# Fitting a nanobody to SdhE

The surface this nanobody covers on its target, FAD assembly factor SdhE, runs from the end of one helix, through a loop, and along a second helix. It mixes hydrophobic side chains with polar groups available for hydrogen bonds.

Target sequence: MDYFNKTSLTKKLLYQSKNRGCKEIGLILGKFAEKFLANMDAANLADFALILNQNDIDIYDWITSKTAPPSHLNSKVMLQILSFDINNIEA

Starting nanobody: QLQLVESGGGLVQAGGSLRLSCTASGSVESMGWFRQGPGKEREFVAVILILTGWTYYVDSVKGRFTISRDNAKNTLYLQMNSLKSEDTAVYYCAAGRSRWVSGFKYWGKGTRVTVSS

Here is the predicted structure of the unmutated complex.
Amino acid sequence: MDYFNKTSLTKKLLYQSKNRGCKEIGLILGKFAEKFLANMDAANLADFALILNQNDIDIYDWITSKTAPPSHLNSKVMLQILSFDINNIEA
Amino acid sequence: QLQLVESGGGLVQAGGSLRLSCTASGSVESMGWFRQGPGKEREFVAVILILTGWTYYVDSVKGRFTISRDNAKNTLYLQMNSLKSEDTAVYYCAAGRSRWVSGFKYWGKGTRVTVSS
């Protein structure tokens, strides 16, 4: 993925993170993306895009530990999302 | 307070196997394994989230290591197969009372694994 395509993809993913039907998910994913997105490599960007394409109810259930994410979405980015402490962003 | 007691480390030939155990003295929401090789920073190895059973591994151990838990015994396991010299490290059990991996506040003293060629 070249520099120009990465920049366009990161802008798209930031928008998708912040503009969710569920306000709480938009806050969590938006803050996560603000912290981590610019430093993701191409593989992590692809994994993040797959997660952002899931519906808000499923993402909410994963983040709140109601259900486990499906195995095809297992990735470093998924671990980072599930581990993201919005109250301690600076750490 | 929560205590973690590790066992199972030792000397093993490359290609061999070891099983590490870690018993927690109280309830936890997440448990994991970290390791520190000679002259290196501590690195993540694997985690299990207790409520859902979700697991994740660092790429270098995928397919070779299996994290699991016996809830009745409050014991975390790490089955390490096809061991390589780069797996030589002190292995630490860690636990948290939250799902956040960054919130691991309880750590074992570590158990040494040495993989000889």
């Amino acid at each position: 993925m070249d520099y120009f395509n990465k920049t366009s993809l990161t802008k798209k993913l930031l928008y998708q993170s912040k503009n969710r039907g569920c306000k709480e998910i938009g806050l969590i994913l938006g803050k996560f993306a603000e912290k981590f997105l610019a430093n993701m490599d191409a593989a992590n960007l692809a994994d993040f895009a797959l997660i952002l394409n899931q519906n808000d109810i499923d993402i909410y259930d994963w983040i709140t530990s109601k259900t486990a994410p499906p195995s095809h979405l297992n990735s470093k980015v998924m671990l980072q999302i599930l581990s993201f402490d919005i109250n301690n962003i600076e750490a | 307070q929560l205590q973690l007691v590790e066992s199972g480390g030792g000397l093993v030939q490359a290609g061999g196997s070891l099983r590490l155990s870690c018993t927690a003295s109280g309830s936890v929401e997440s448990m994991g394994w970290f390791r520190q090789g000679p002259g290196k920073e501590r690195e993540f190895v694997a985690v299990i989230l207790i409520l859902t059973g979700w697991t994740y591994y660092v790429d270098s151990v995928k397919g070779r290591f299996t994290i699991s838990r016996d809830n009745a015994k409050n014991t975390l396991y790490l089955q390490m197969n096809s061991l390589k010299s780069e797996d030589t490290a002190v292995y630490y059990c860690a636990a948290g009372r939250s799902r956040w991996v960054s919130g691991f506040k309880y750590w074992g003293k570590g158990t040494r694994v040495t993989v000889s060629s």

All structures and binding effects here come from computation rather than measurement. Numbering is sequential along each chain, not by antibody convention. Every substitution is in the nanobody, and each design is compared with the parent, the best design so far.

## Design 1

Problem: What verdict would you give isoleucine in place of Val47, leucine in place of Trp54 and lysine in place of Trp100?

Solution: Very unfavourable; predicted binding falls sharply. No reliable pose emerges. The parent's Trp54 spans target Ala68, Pro69, Asn74, Met78, Leu79 and Leu82, probably too much surface for leucine, though any of the three changes may contribute.

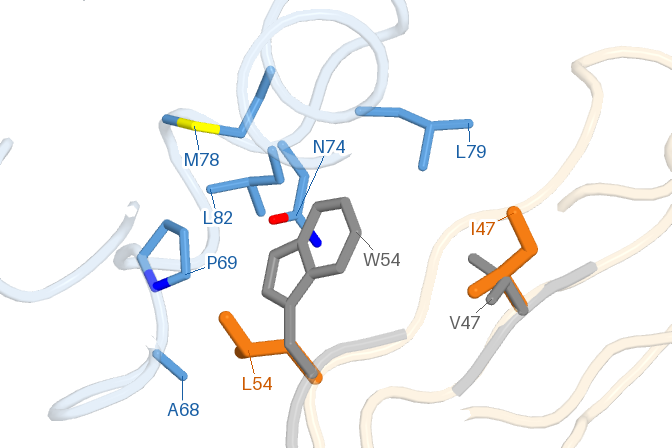
Leu54 and Ile47 overlaid on the parent's pose near target Pro69, Asn74 and Leu79, with old side chains gray, new ones orange and target residues blue. Only one of the repeated predictions is pictured each time, with dashes for its possible hydrogen bonds; the description keeps to bonds found in a majority of the models.

## Design 2

Problem: How is binding favourability affected by alanine in place of Val47, aspartate in place of Tyr56 and isoleucine in place of Val101?

Solution: It is predicted to drop steeply. The pose becomes uncertain. Tyr56 lies against target Ser75, Lys76 and Leu79 and hydrogen-bonds to the Lys76 backbone; short, charged aspartate plausibly cannot do both.

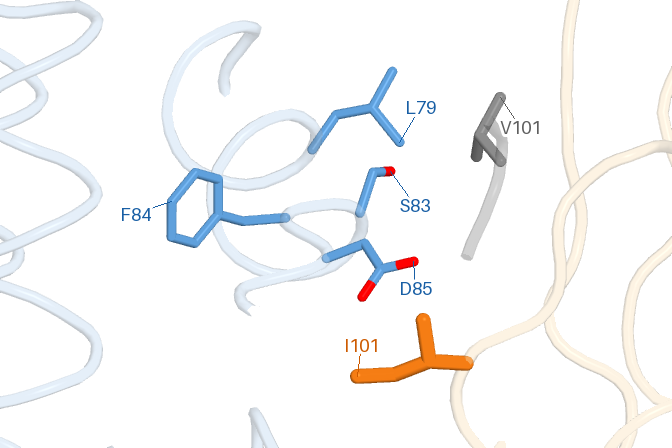
Ile101 overlaid on the parent's pose near target Ser83 and Asp85.

## Design 3

Problem: How would leucine in place of Ser102 and serine in place of Gly103 change engagement?

Solution: They strengthen predicted engagement, making this the parent. Ser102 only grazes the target, whereas leucine packs against target Leu79 and Ser83. Position 103 makes no steady contact, so added hydrophobic packing is the likelier cause. Nanobody Thr55 also gains a backbone hydrogen bond to target Asn74.

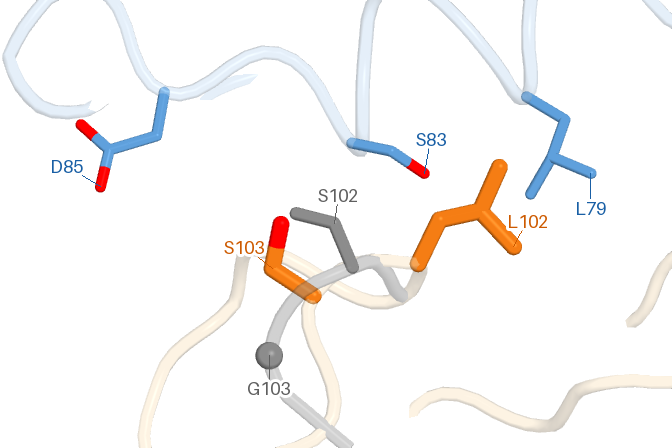
Leu102 and Ser103 with target Leu79, Ser83 and Asp85.

## Design 4

Problem: Is binding preserved with leucine in place of Thr52, proline in place of Arg99 and alanine in place of Ser103?

Solution: No, predicted binding is greatly reduced. No clear pose remains. Leucine may crowd the target loop at Ser65, Thr67 and Ala68, and proline cannot supply Arg99's hydrogen bond to the target's Ile63 backbone.

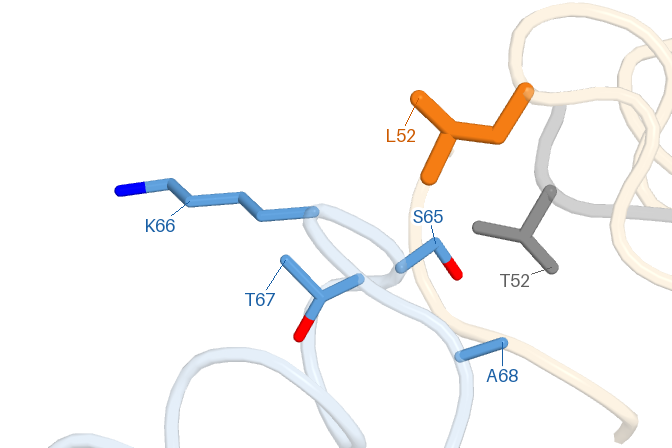
Leu52 with target Ser65, Thr67 and Ala68.

## Design 5

Problem: How would you judge aspartate in place of Leu51, alanine in place of Arg99 and isoleucine in place of Val101?

Solution: Unfavourable; predicted binding goes down. Position 99 trades its hydrogen bond to target Ile63 for a backbone bond to Ser65, and position 101 shifts from target Ser83 to Asp85. Position 51 still just brushes the target. No single cause stands out.

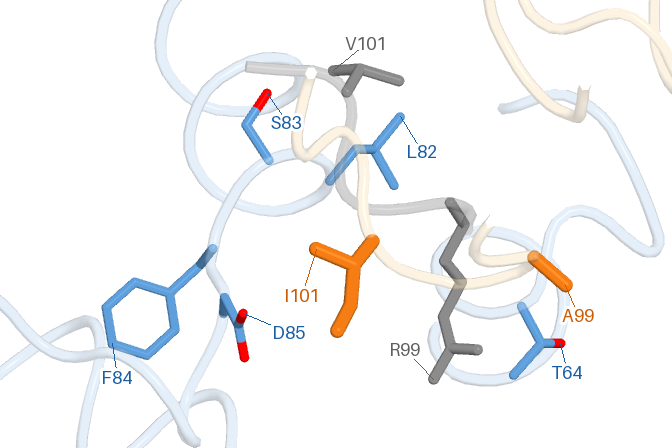
Ile101 and Ala99 near target Thr64, Ser83 and Asp85, with the parent overlaid on the new pose.

## Design 6

Problem: What happens to binding favourability with valine in place of Thr52 and methionine in place of Tyr56?

Solution: It is predicted to plunge. The nanobody cannot be placed reliably. Both substitutions remove hydroxyls, and methionine also lacks the ring that covers target Lys76 and Leu79; either change could be responsible.

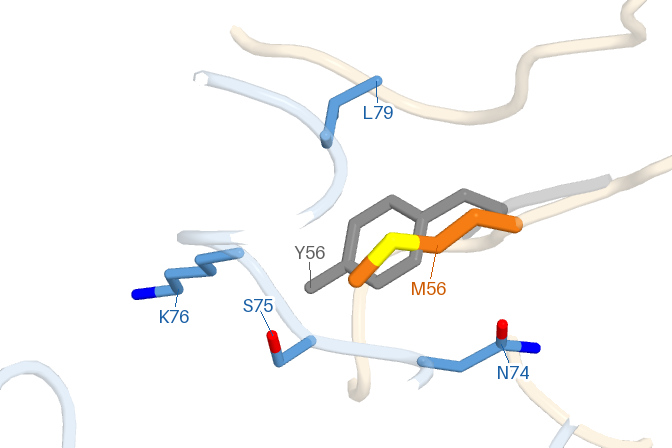
Met56 with target Asn74, Lys76 and Leu79.

## Design 7

Problem: How would serine in place of Thr52, tyrosine in place of Trp54 and threonine in place of Ser103 change engagement?

Solution: They greatly weaken modelled engagement. Although conservative, they leave no dependable pose. Smaller side chains at 52 and 54 may underfill the surface around target Ala68.

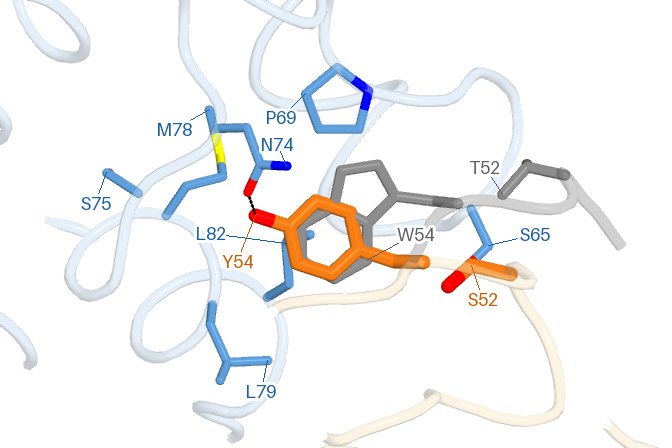
Tyr54 and Ser52 with target Ser65, Pro69 and Leu79.

## Design 8

Problem: Is binding preserved with serine in place of Trp100 and alanine in place of Val101?

Solution: Yes, predicted binding is essentially preserved, and the parent stays. Position 100 loses target Phe84 but keeps Asp85, while position 101 leaves target Ser83 and skims Leu82. This tryptophan appears dispensable.

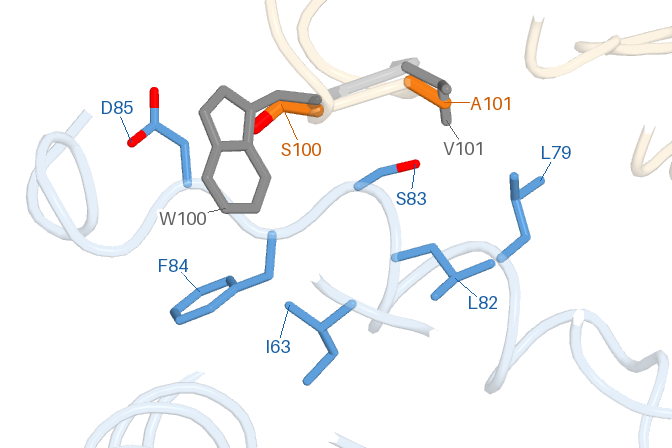
Ser100 and Ala101 with target Leu82, Phe84 and Asp85.

## Design 9

Problem: What verdict suits methionine in place of both Trp54 and Thr55, with histidine in place of Arg99?

Solution: Strongly unfavourable; computed binding drops. The pose is unresolved. Flexible methionine may poorly replace Trp54's broad ring against target Pro69 and Leu79, though the other two positions also make contacts in the parent.

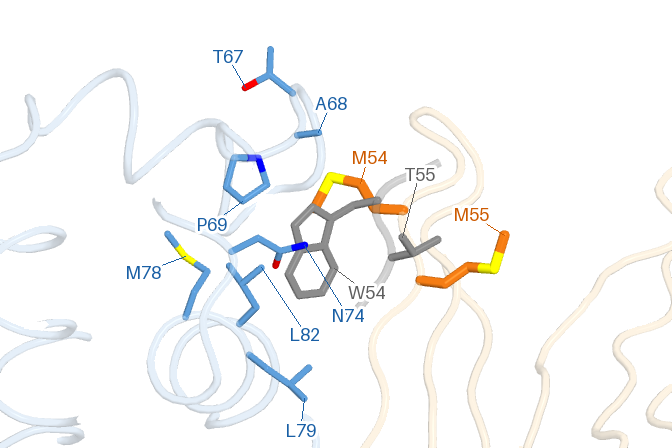
Met54 and Met55 with target Pro69, Asn74 and Leu79.

## Design 10

Problem: How is binding favourability affected by serine in place of both Thr52 and Thr55, with leucine in place of Arg99?

Solution: It is predicted to fall a long way. No convincing complex results. Serine lacks Thr52's methyl beside the target loop, and leucine cannot reproduce arginine's hydrogen bond to target Ile63; both losses may matter.

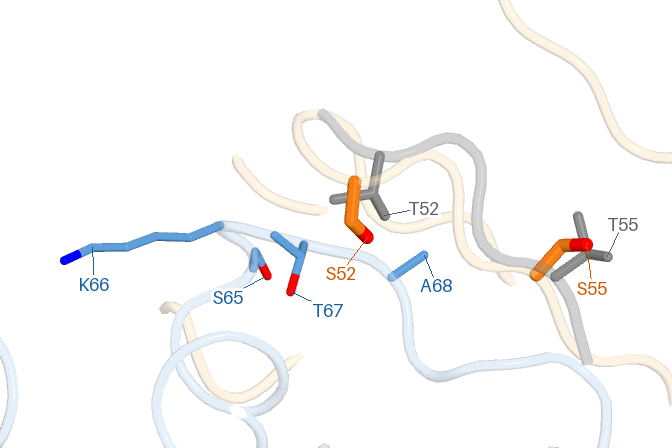
Ser52 and Ser55 with target Ser65, Thr67 and Ala68.

## Design 11

Problem: How would valine in place of Leu51 and serine in place of both Trp54 and Thr55 change engagement?

Solution: They severely weaken predicted engagement. Placement becomes unreliable, plausibly because tiny, polar Ser54 cannot cover target Pro69, Leu79 and Leu82.

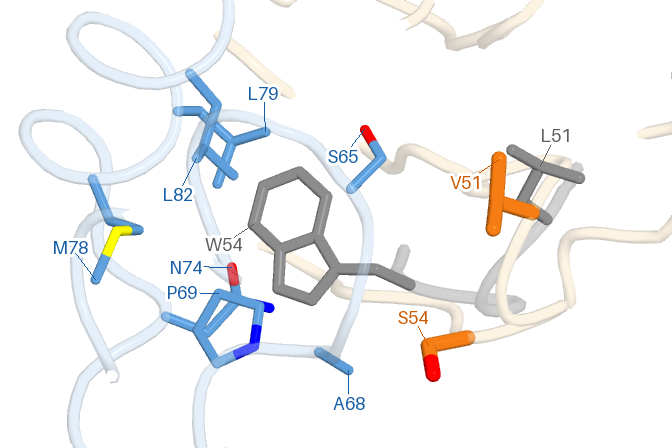
Ser54 and Val51 with target Ser65, Pro69 and Leu82.

## Design 12

Problem: Is binding preserved with glutamine in place of Leu49, alanine in place of Trp100 and leucine in place of Val101?

Solution: Preserved and improved, by prediction; this becomes the parent. Leu49 hardly reaches target Ser65, whereas polar glutamine hydrogen-bonds to it. Leu101 packs against target Leu82, and its backbone bonds to Leu82 and Ser83. Together these gains apparently outweigh losing two hydrogen bonds to target Asn74 and contact with Phe84.

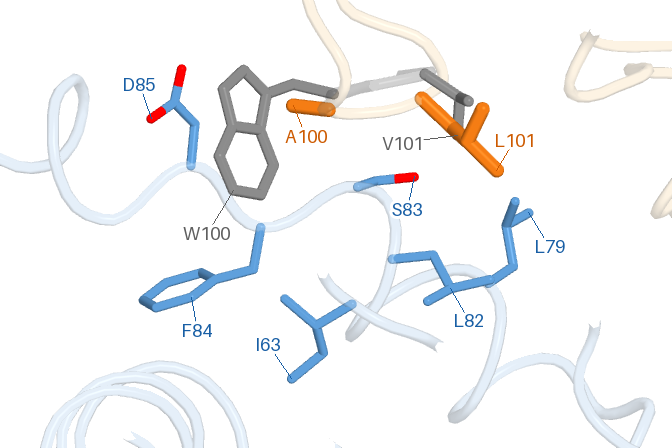
Ala100 and Leu101 with target Leu82, Ser83 and Asp85.

## Design 13

Problem: What verdict would you give glutamate in place of Val47 and threonine in place of Ser98?

Solution: Very unfavourable; predicted binding plummets. No trustworthy pose appears. The parent's contacts explain little, since Val47 only grazes target Leu79 and Ser98 has no steady partner, but a charge beside that leucine may be costly.

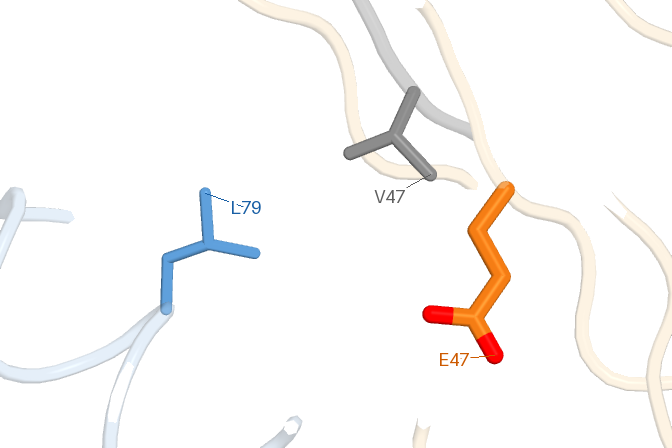
Glu47 with target Leu79.

## Design 14

Problem: How is binding favourability affected by leucine in place of Glu29, proline in place of Ala100 and aspartate in place of Lys105?

Solution: It is predicted to be about the same, so the parent stays. Positions 29 and 105 make no steady contact. Proline keeps target Asp85 and adds Ser83 and Phe84, without evident net benefit.

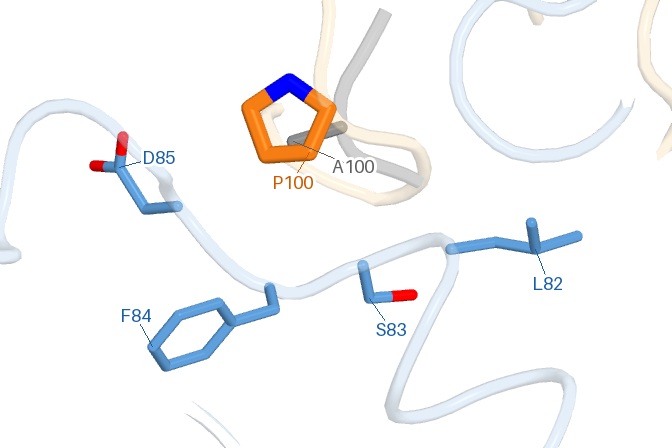
Pro100 with target Ser83, Phe84 and Asp85.

## Design 15

Problem: How would leucine in place of Arg99 and threonine in place of Leu102 change engagement?

Solution: They weaken modelled engagement. Position 99 loses its hydrogen bond to the target's Thr64 backbone, and shorter Thr102 lets go of target Leu79. Leu99's new contacts with target Leu82 and Ser83 seem not to compensate.

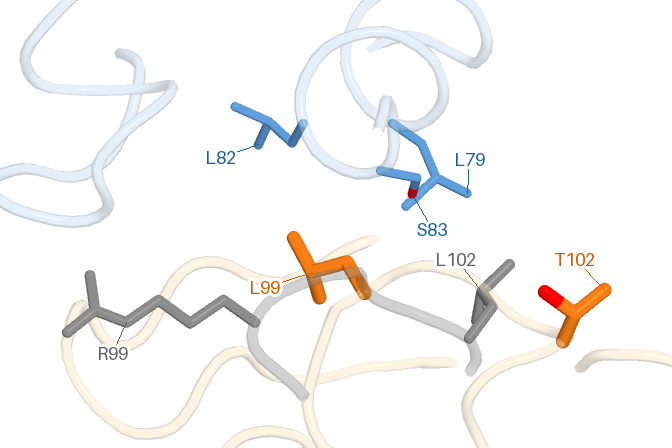
Leu99 and Thr102 near target Leu79, Leu82 and Ser83, with the parent overlaid on the new pose.

## Design 16

Problem: Is binding preserved with serine in place of Thr52, tryptophan in place of Tyr56 and aspartate in place of Leu102?

Solution: No, predicted binding is much reduced. The pose is in doubt. All three alter contacts: serine trims position 52, tryptophan may overfill the space by target Lys76, and aspartate brings charge toward target Leu79.

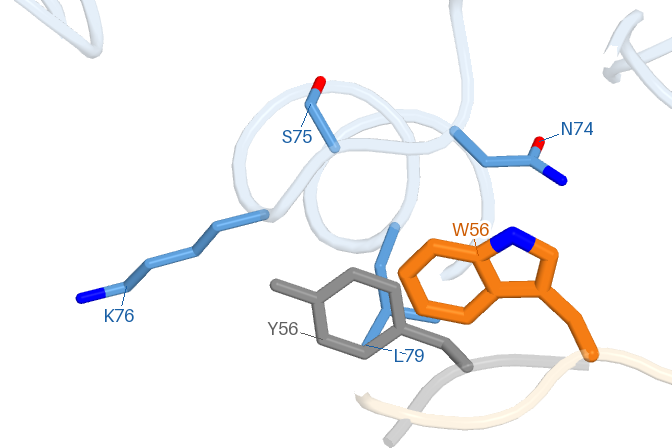
Trp56 with target Asn74, Lys76 and Leu79.

## Design 17

Problem: How would you judge asparagine in place of Gln49, arginine in place of Leu51 and methionine in place of Leu102?

Solution: Favourable; predicted binding goes up, and all three are kept. Asn49 retains the hydrogen bond to target Ser65, and Arg51 rests against that serine, which leucine only brushes. Met102 keeps target Leu79 and adds packing and a backbone hydrogen bond to Ser83, as Leu101 loses its own bond there. The longer side chains may fit more closely, though their contributions cannot be separated.

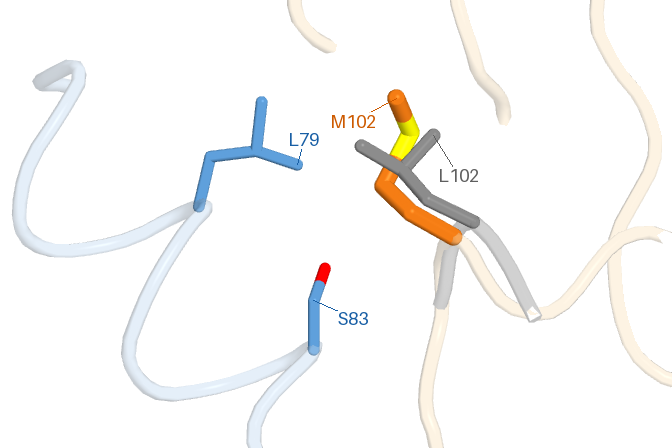
Met102 with target Leu79 and Ser83.

## What SdhE wants from a binder

Design 17 is the best overall, with a confidently modelled interface and far better predicted binding than the start.

Final nanobody: QLQLVESGGGLVQAGGSLRLSCTASGSVESMGWFRQGPGKEREFVAVINIRTGWTYYVDSVKGRFTISRDNAKNTLYLQMNSLKSEDTAVYYCAAGRSRALMSFKYWGKGTRVTVSS

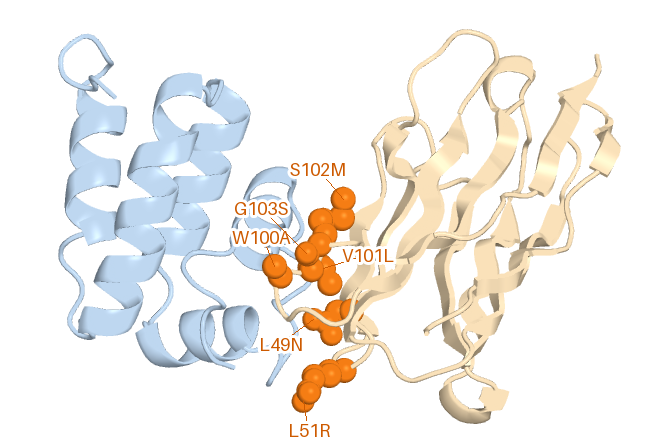
The final complex, with the target pale blue, the nanobody pale orange and side chains that differ from the start as orange spheres.

The predictions favour keeping nanobody Thr52 against the target's Ser65–Ala68 loop, Trp54 across its hydrophobic patch, and Tyr56 bonded to its Lys76 backbone. Every design altering one of these fares far worse, although none changes one alone.

Around that core, they favour an amide at 49 and perhaps a long side chain at 51 for target Ser65, arginine at 99 reaching the target backbone, and long hydrophobic side chains at 101 and 102 for target Leu82 and Leu79. Position 100 tolerates small residues. They argue against shrinking the core, replacing its aromatic rings, or placing acidic side chains near target Leu79.